# Varying a minibinder against macrocin O-methyltransferase

A protein surface that mixes charged and greasy side chains poses a chemical problem: a partner must cover the hydrophobic parts without stranding polar groups away from water. The site considered here, on bacterial macrocin O-methyltransferase, posed that problem for an 83-residue minibinder. All structures and outcomes described were computed, and none was measured in an assay.

Target sequence: MMKLNIFLNQYWALMKKIISKIFRKLGYEIKRIKNNTDIVFHNDYNHKIGYEFESEANEAIKIVRKNTMLPYTNLVTLYEQVLYCEKNKIEGDFVECGVWKGGAVGLMALANLKHGSNRRLLHRFDAFEEIHAPNEKIDGETAINEIKQILGKNALTKGELKPLKGIYDRFGGPSDINDCKDLIEKKINFPTELIKYHKGWFQETVPEKSKNINKIAILRLDGDWYESTKVCIENLYDKVVPGGFIIFDDYGLYEGCKKAVDEFFDSRGESYYLHYSSWACRYIKK

Starting binder: DDDFDDLFDDDDLDEIDIKDYPDENGNPVLLITFRVDGGKLIPVKFPGPKPKVNLKDYELNKIEIEPERGMDYVYISLKKKEK

Computed backbone of the complex, before any changes:
């Protein structure tokens, strides 16, 4: 079997030219980051005292970066949300709905290992397959156009609980429980008895399995679609303790996700301050 | 040109991955994917066995830059050379 590194070294000159053209077309300035001379000046100055865990967060993010699609800003925010929970003794489990390859929960595990007085149960809800079809009647144009762009005009769009085969092929493949286990059990070495994998569609797993979850400190909702978001928030929101966090990863991107969240709070007459984390991600602290 | 290697963190160059990605007609195509975040190219890892190929048999096919899920993805595909 030929090693990839040897393989790419034979084509290095070609790859350099391709990637340089890509960066110029994207408008990015190519800058040396390995030495971190400019960044170290900015990070080491006293003006950054209010962000005292940035270096630590960056090291944790490097460990999980290949196991998540989350941008850097969302990962830093998540790390600091765990630090807040550990410092303030916020009770409860960490729950993620939509995990892909486990990078976000891996990040939470790293922060708990370093700063937590006690380990926490980690609940992972995912089909461990491709995401199911959106429903064209409720999930809005963003979801439907995206699915058809990737999979073609005949893509499933009626909410079918079937994996959209091919949708992740060029993003590194579908959610994979083995990639999750390799990260959190082997690379991070978190206690395996505290890691719960709830395999299946949210509509089928969350109502039943949530009965065994009493308190939640951090709830991440990353299921993209209306029905996925609705079933998760309806069964898990009230288990989030005062001072805990609820993260809506897709609120600013998919109309169905936004609709499910907005309807949930409207029906309860609740006001909330929606914190901006990054492009699509919003969260609240209860 | 001299700053090319600065697009990657220390060990990211060693983690560039490649995937069999046949075209619509089943012709051999290889795919390399990067995510662009914070001015860095982050290699995407693919599941499954690695292709057993000779890169000398392949040439650049297409470069696609797609904004997806809140960030840019770069898709580099290589097609098998015609004899």
């Amino acid at each position: 079997m030929m090693k990839l590194n040897i393989f790419l070294n034979q084509y290095w000159a070609l790859m350099k030219k391709i990637i340089s053209k890509i960066f110029r077309k994207l408008g990015y300035e190519i800058k040396r980051i390995k030495n971190n001379t400019d960044i170290v000046f900015h990070n080491d100055y006293n003006h950054k005292i209010g962000y005292e865990f940035e270096s630590e967060a960056n090291e944790a993010i490097k460990i999980v970066r290949k196991n998540t699609m989350l941008p850097y800003t969302n990962l830093v925010t998540l790390y600091e949300q765990v630090l807040y929970c550990e410092k303030n003794k916020i009770e409860g489990d960490f729950v993620e709905c939509g995990v892909w390859k486990g990078g976000a929960v891996g990040l939470m595990a790293l922060a708990n290992l370093k700063h937590g007085s006690n380990r926490r149960l980690l609940h992972r809800f995912d089909a461990f397959e491709e995401i199911h079809a959106p429903n064209e009647k409720i999930d809005g144009e963003t979801a439907i156009n995206e699915i058809k762009q990737i999979l073609g005009k005949n893509a499933l769009t009626k909410g079918e609980l079937k994996p959209l085969k091919g949708i992740y092929d060029r993003f590194g493949g579908p959610s994979d429980i083995n990639d999750c286990k390799d990260l959190i059990e082997k690379k991070i070495n978190f206690p395996t008895e505290l890691i719960k994998y709830h395999k299946g569609w949210f509509q089928e797993t969350v109502p039943e399995k949530s009965k065994n979850i009493n308190k939640i400190a951090i709830l991440r909702l990353d299921g993209d679609w209306y029905e996925s978001t609705k079933v998760c928030i309806e069964n898990l929101y009230d288990k989030v303790v005062p001072g805990g966090f609820i993260i809506f990863d897709d609120y600013g991107l998919y109309e169905g996700c936004k609709k499910a969240v907005d309807e949930f709070f409207d029906s309860r007459g609740e006001s909330y301050y929606l914190h901006y984390s990054s492009w699509a991600c919003r969260y609240i602290k209860k | 040109d001299d700053d090319f290697d600065d697009l990657f963190d220390d060990d990211d160059l060693d983690e560039i991955d490649i995937k069999d990605y046949p075209d619509e007609n089943g012709n051999p195509v290889l795919l390399i994917t990067f995510r662009v975040d914070g001015g860095k190219l982050i290699p995407v890892k693919f599941p499954g066995p690695k292709p057993k190929v000779n890169l000398k048999d392949y040439e650049l096919n297409k470069i696609e830059i797609e904004p997806e899920r809140g960030m840019d993805y770069v898709y580099i595909s290589l097609k098998k050379k015609e004899k």

Each mutant was built on, and compared with, the best design up to that point, called the template. Mutations always refer to the binder.

## Leucine in place of Ile18 and Lys45, phenylalanine in place of Glu68

These mutations left the binder's predicted hold on the target tighter. Glu68, on strand 4, had formed a salt bridge with target Arg170 and touched Phe171. The phenylalanine instead lay against target Met69, Glu146, Ile150, Tyr168 and Phe171, a largely hydrophobic group that plausibly suited an aromatic ring. Next door, binder Arg69 gained salt bridges to target Asp222 and Asp250.

In the binder's loops, Leu45 met target Lys66, while position 18 made no lasting contact. The ring's contribution was not isolated, and all three mutations entered the template.

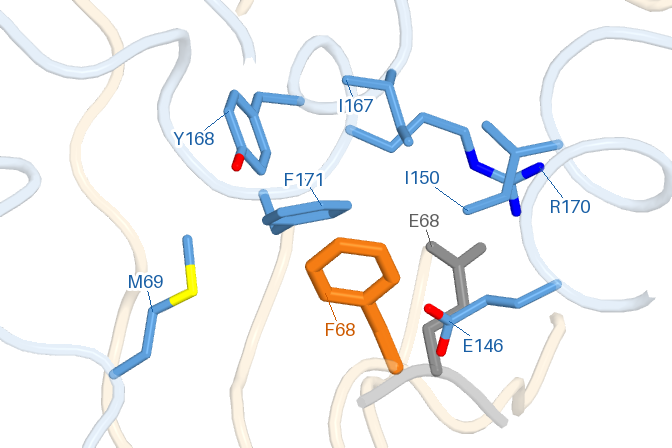
Phenylalanine (orange) in place of Glu68 (gray), with target residues in blue, including Met69, Ile150, Tyr168, Arg170 and Phe171. The close-ups each come from a single predicted structure, whose polar contacts are dashed; the discussion ignores those that don't recur across predictions.

## Tyrosine in place of Arg35, arginine in place of Lys81

All told, this mutant was predicted to bind more weakly. Arg35, on strand 2, had sat near the like charge of target Arg65, but it had also hydrogen-bonded to the target's Thr68 backbone and rested on Met69. Tyrosine only grazed this region, suggesting that those contacts outweighed any repulsion. Position 81 stayed out of the interface.

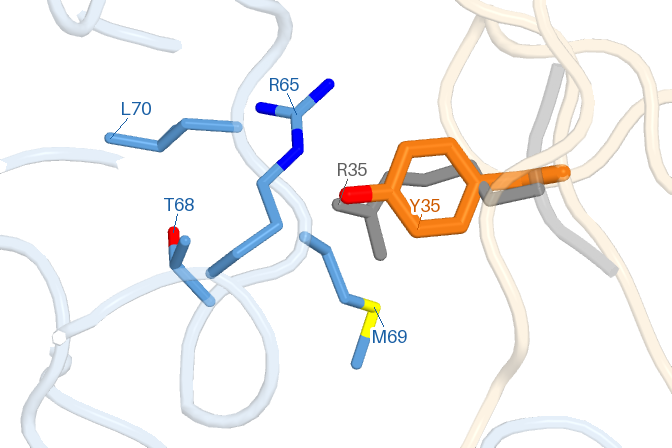
Tyrosine in place of Arg35, with target Arg65, Thr68, Met69 and Leu70.

## Lysine in place of Leu45, valine in place of Glu66

This pair likely made a tighter binder than the template, according to the prediction. Restoring Lys45 gave up the loop's contact with target Lys66. On strand 4, valine traded a salt bridge to target Arg170 for glancing contacts with Gln149, Arg170 and Phe171. The contacts did not explain the gain, but both mutations were carried forward.

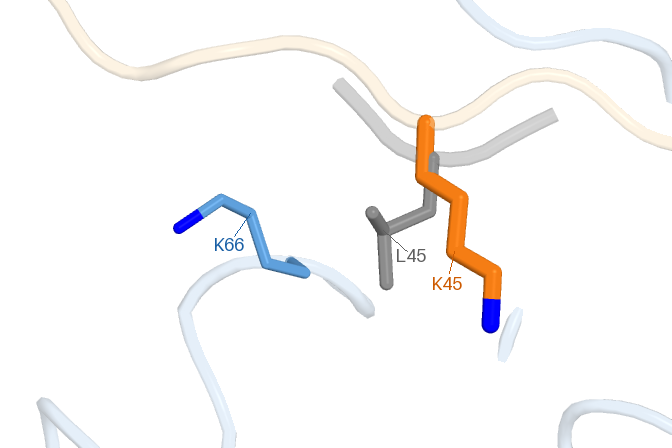
Lysine in place of Leu45, with target Lys66.

## Glycine in place of Lys45, phenylalanine in place of Tyr73

These substitutions reduced predicted affinity. Position 45 remained marginal, and the ring at 73, on strand 5, still met target Phe171. However, the binder shifted, and its hydrogen bond from Thr33 to the target's Arg170 backbone gave way to one from binder Tyr75. Either the missing hydroxyl or a more flexible loop could have been responsible.

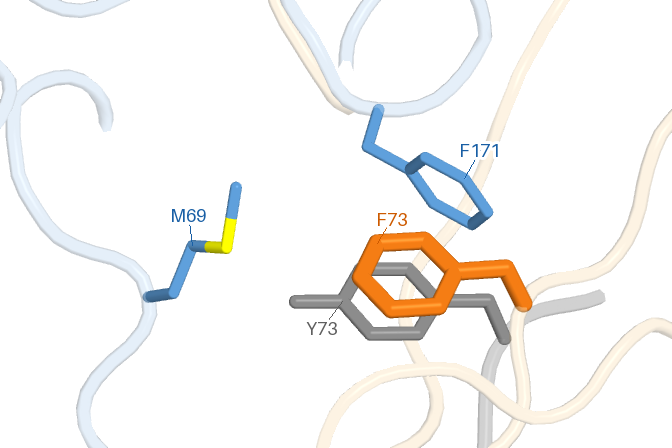
Phenylalanine in place of Tyr73, with target Met69 and Phe171.

## Lysine in place of Asp37

The lysine mutant showed far poorer predicted binding. Asp37, on strand 2, had paired with target Arg65, touched Pro71 and hydrogen-bonded to the Tyr72 backbone. The mutant could not be placed reliably on the target. Reversing the charge probably turned attraction into repulsion while also removing a hydrogen-bond acceptor.

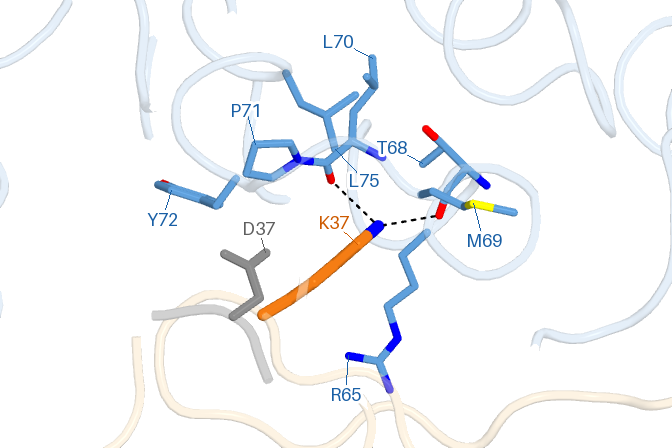
Lysine in place of Asp37, with target residues including Arg65, Pro71 and Tyr72.

## Isoleucine in place of Val44, leucine in place of Glu64

Introducing this pair brought a decline in predicted binding. Loop residue Val44 had rested on target Phe171, which the larger isoleucine only brushed as the binder moved. On strand 4, leucine lost Glu64's salt bridge to target Arg170 and found no stable replacement. The extra hydrophobic surface had bought no new packing.

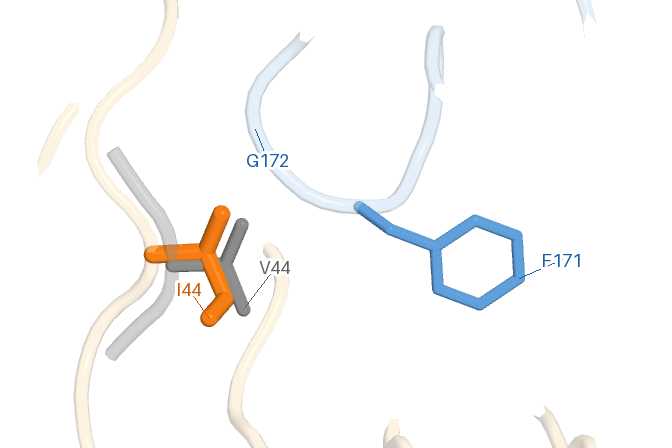
Isoleucine in place of Val44, with target Phe171 and Gly172.

## Isoleucine in place of Asp37, serine in place of Gly38

These mutations left the modelled grip much looser. Isoleucine kept contact with target Pro71 but lacked the aspartate's bonds to Arg65 and Tyr72, and the adjacent serine only skimmed the surface. The binder shifted, and its Arg35 lost the hydrogen bond to target Thr68. Packing alone seemed a poor substitute for the carboxylate.

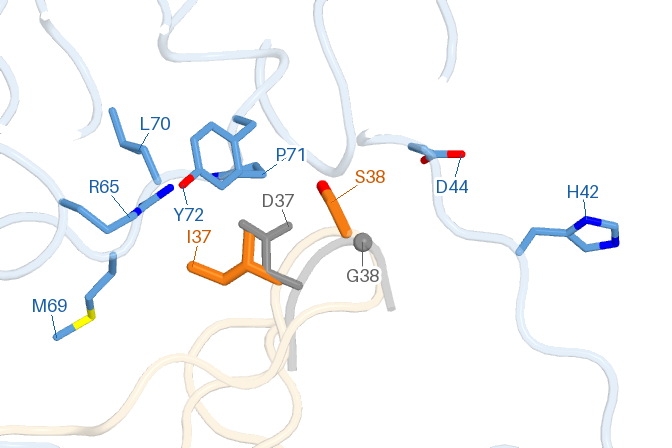
Isoleucine in place of Asp37 and serine in place of Gly38, with target residues including Arg65, Pro71 and Tyr72.

## Valine in place of Lys40, glycine in place of Lys45

Overall, this mutant bound more weakly in the prediction. The new valine, on strand 3, reached the target's own Val40, but the binder moved and its Thr33 lost the bond to target Arg170. Both mutants containing Gly45 shared that loss, which hinted at a cost of loosening this loop, although glycine was never tested alone.

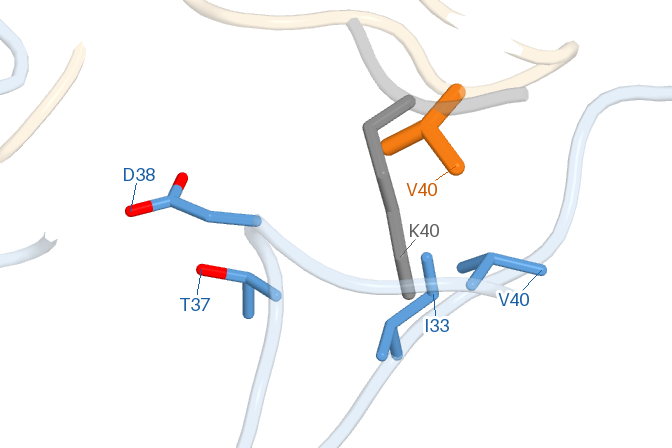
Valine in place of Lys40, with target Ile33, Thr37, Asp38 and Val40.

## Lysine in place of Glu64, glutamate in place of Phe68, aspartate in place of Arg69

These mutations were predicted to make a far looser binder, and no dependable arrangement of the complex emerged. Binder Glu64 had paired with target Arg170, and loop residue Arg69 with target Asp222, Asp224 and Asp250. Both reversals presumably set like charges together, while Glu68 offered a charge to mostly nonpolar neighbours. Their separate costs were unknown.

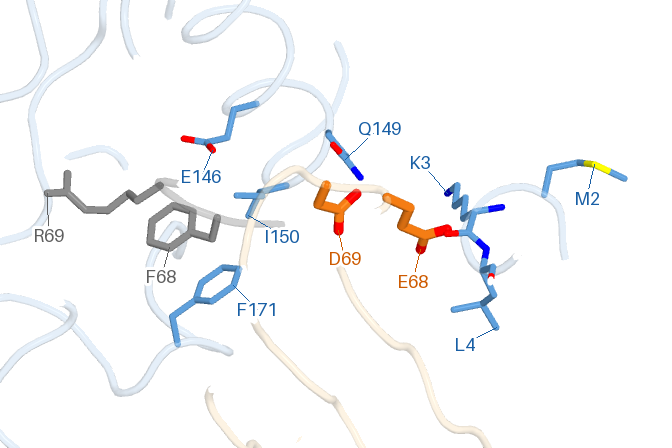
Glutamate in place of Phe68 and aspartate in place of Arg69, laid onto the template's pose, with target residues including Glu146, Ile150 and Phe171.

## Tryptophan in place of Ile32, leucine in place of Glu64, methionine in place of Ile76

The three substitutions lowered computed affinity. Tryptophan, on strand 2, found new contacts with target Tyr11, Trp12 and Met15, while position 76, on strand 5, exchanged target Ile22 for Met15. Yet the binder shifted, and the salt bridges from its Glu64 and Glu15 to target Arg170 and Lys66 were gone. The added packing apparently did not compensate.

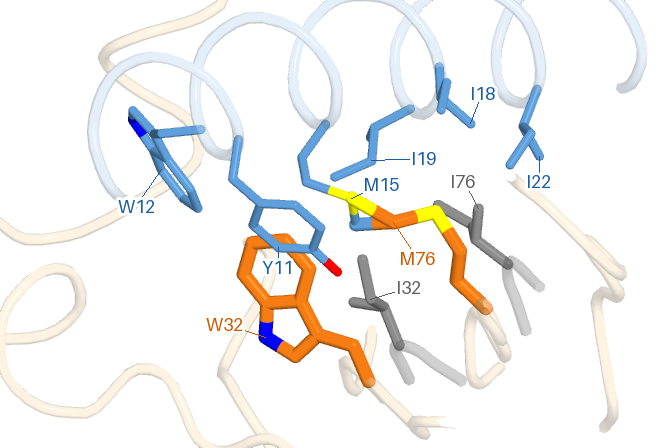
Methionine in place of Ile76 and tryptophan in place of Ile32, with target residues including Tyr11, Trp12, Met15 and Ile18.

## Threonine in place of Glu15, tryptophan in place of Thr33

With these mutations came a steep decline in predicted binding, and the binder's placement became uncertain. Glu15, on helix 2, had formed a salt bridge with target Lys66, which neutral threonine could not reproduce. Thr33, on strand 2, had hydrogen-bonded to the target's Arg170 backbone, a close approach that may have left no room for tryptophan.

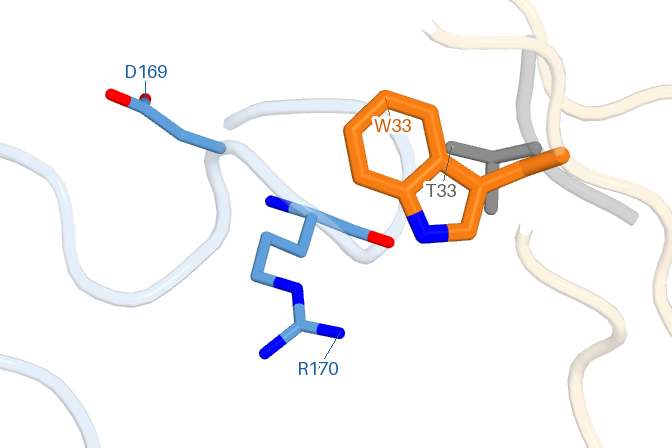
Tryptophan in place of Thr33, with target Asp169 and Arg170.

## Leucine in place of Tyr75

Leucine left the predicted hold far tighter and joined the template. The tyrosine, on strand 5, had touched target Arg170 and Phe171, whereas leucine touched only Arg170. Binder Phe68 also lost contact with target Glu146. The gain belonged to this single mutation, though the contacts did not account for it. A smaller side chain without a hydroxyl may simply have fitted more comfortably.

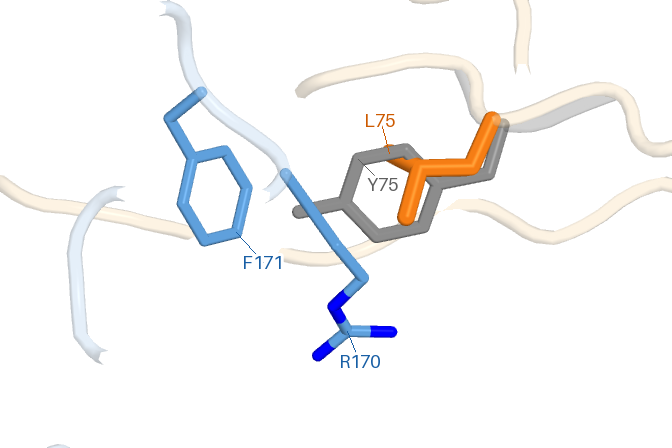
Leucine in place of Tyr75, with target Arg170 and Phe171.

## Phenylalanine in place of Tyr21

On balance, the phenylalanine mutant was predicted to bind about as well as the template and was not adopted. The ring, on strand 1, still lay against target Arg170 and also reached Asp169, while binder Asp12 and Lys19 lost contacts. The hydroxyl appeared dispensable.

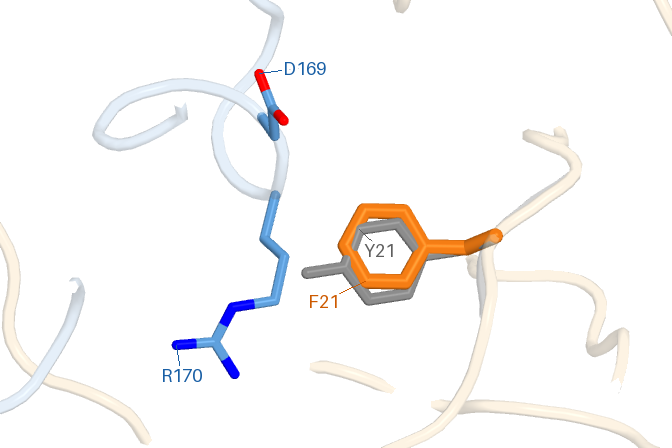
Phenylalanine in place of Tyr21, with the template laid onto the new pose beside target Asp169 and Arg170.

## Valine in place of Tyr21, proline in place of Leu55, glutamate in place of Phe68

This combination made a much looser binder in the prediction, with no trustworthy bound structure. It removed one ring from target Arg170 and another from the hydrophobic group around target Ile150 and Tyr168. Proline might also have strained a peripheral loop. Glutamate at 68 was again a plausible cause, but again it had company.

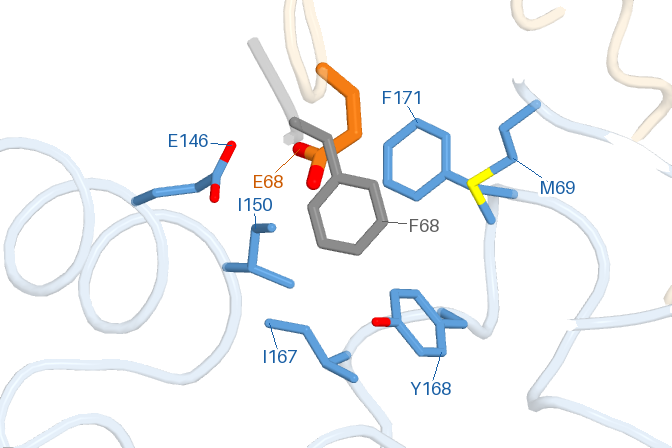
Glutamate in place of Phe68, with target Met69, Glu146, Ile150, Ile167, Tyr168 and Phe171.

## Leucine in place of Phe46, isoleucine in place of Pro67, tyrosine in place of Phe68

These substitutions sharply reduced predicted affinity. Tyrosine kept all of phenylalanine's partners and added target Glu146, loop residue Leu46 kept target Arg170 but lost Gly172, and position 67 stayed marginal. Such small contact changes did not explain the loss. Burying a hydroxyl or removing proline's backbone restraint might have contributed.

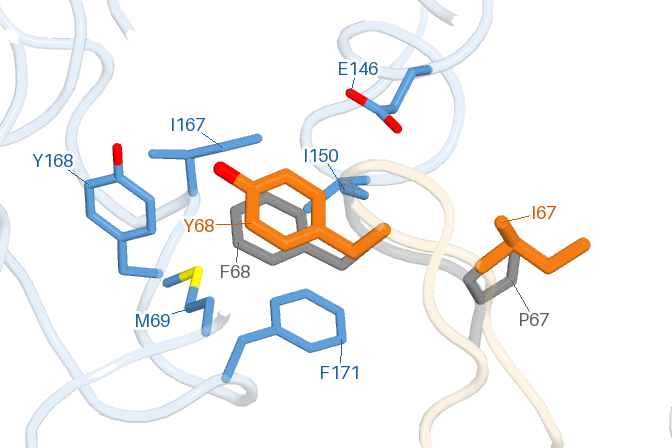
Tyrosine in place of Phe68 and isoleucine in place of Pro67, with target residues including Met69, Glu146, Ile150 and Phe171.

## Aspartate in place of Phe4, asparagine in place of Asp20, leucine in place of Asp72

This mutant showed much poorer computed binding and could not be positioned with confidence. Phe4, on helix 1, had lain against target Lys17, Ile18 and Lys21, and aspartate probably could not cover their hydrocarbon portions as the ring had. Leucine also removed the group on strand 5 that had hydrogen-bonded to target Tyr11. Binder Asp20 had made no consistent contact.

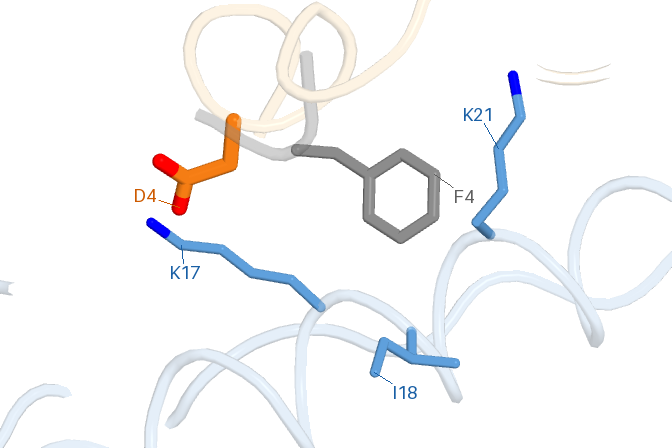
Aspartate in place of Phe4, laid onto the template's pose, with target Lys17, Ile18 and Lys21.

## Isoleucine in place of Leu13, alanine in place of Phe34 and Asp37

Introducing these mutations gave a decline in modelled binding, so the template stood. As the binder shifted, position 13 on helix 2 moved from target Lys21 to Trp12, and position 34 lost its faint contact with target Ile18. Ala37 scarcely reached target Arg65 and made neither of the aspartate's polar bonds, again suggesting a need for the carboxylate.

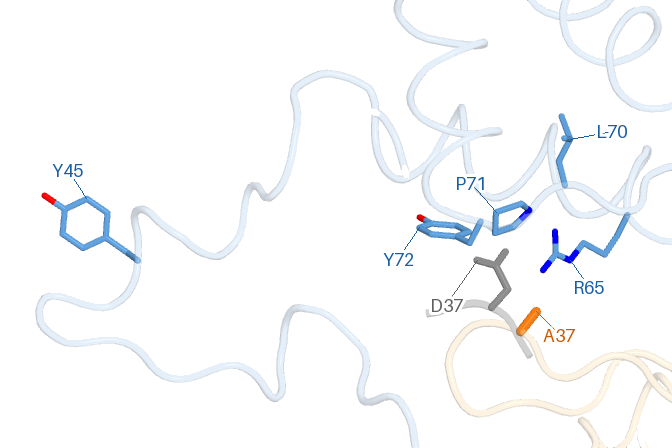
Alanine in place of Asp37, with target residues including Arg65, Pro71 and Tyr72.

## The resulting design

Final binder: DDDFDDLFDDDDLDEIDLKDYPDENGNPVLLITFRVDGGKLIPVKFPGPKPKVNLKDYELNKIEIVPFRGMDYVLISLKKKEK

The best design carried leucine in place of Ile18, valine in place of Glu66, phenylalanine in place of Glu68 and leucine in place of Tyr75. It was predicted to bind far better than the start, with a confidently modelled interface.

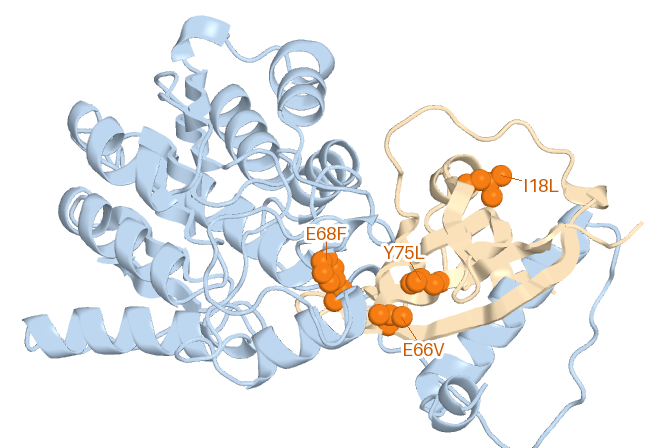
The final complex, with the target pale blue, the binder pale orange and side chains that differ from the start as orange spheres.

## What the predictions favored

The predictions favored hydrophobic packing framed by specific polar bonds. Single mutations gave the clearest evidence, supporting aspartate at binder position 37, facing target Arg65 and the Tyr72 backbone, and leucine over tyrosine at 75, beside target Arg170. Either tyrosine or phenylalanine served at 21.

Combined mutations pointed less directly to phenylalanine at 68, among target Met69, Ile150, Ile167, Tyr168 and Phe171, and at 4, against the helix bearing target Ile18. They also supported keeping binder Arg69 near the target's aspartates, Glu64 opposite target Arg170, and Thr33 and Arg35 for hydrogen bonds to the target backbone.

The predictions disfavored mutants that reversed paired charges, replaced interface rings with acids or put glycine at 45. Added hydrophobic bulk also fared poorly when it came with a shifted binder and broken polar bonds.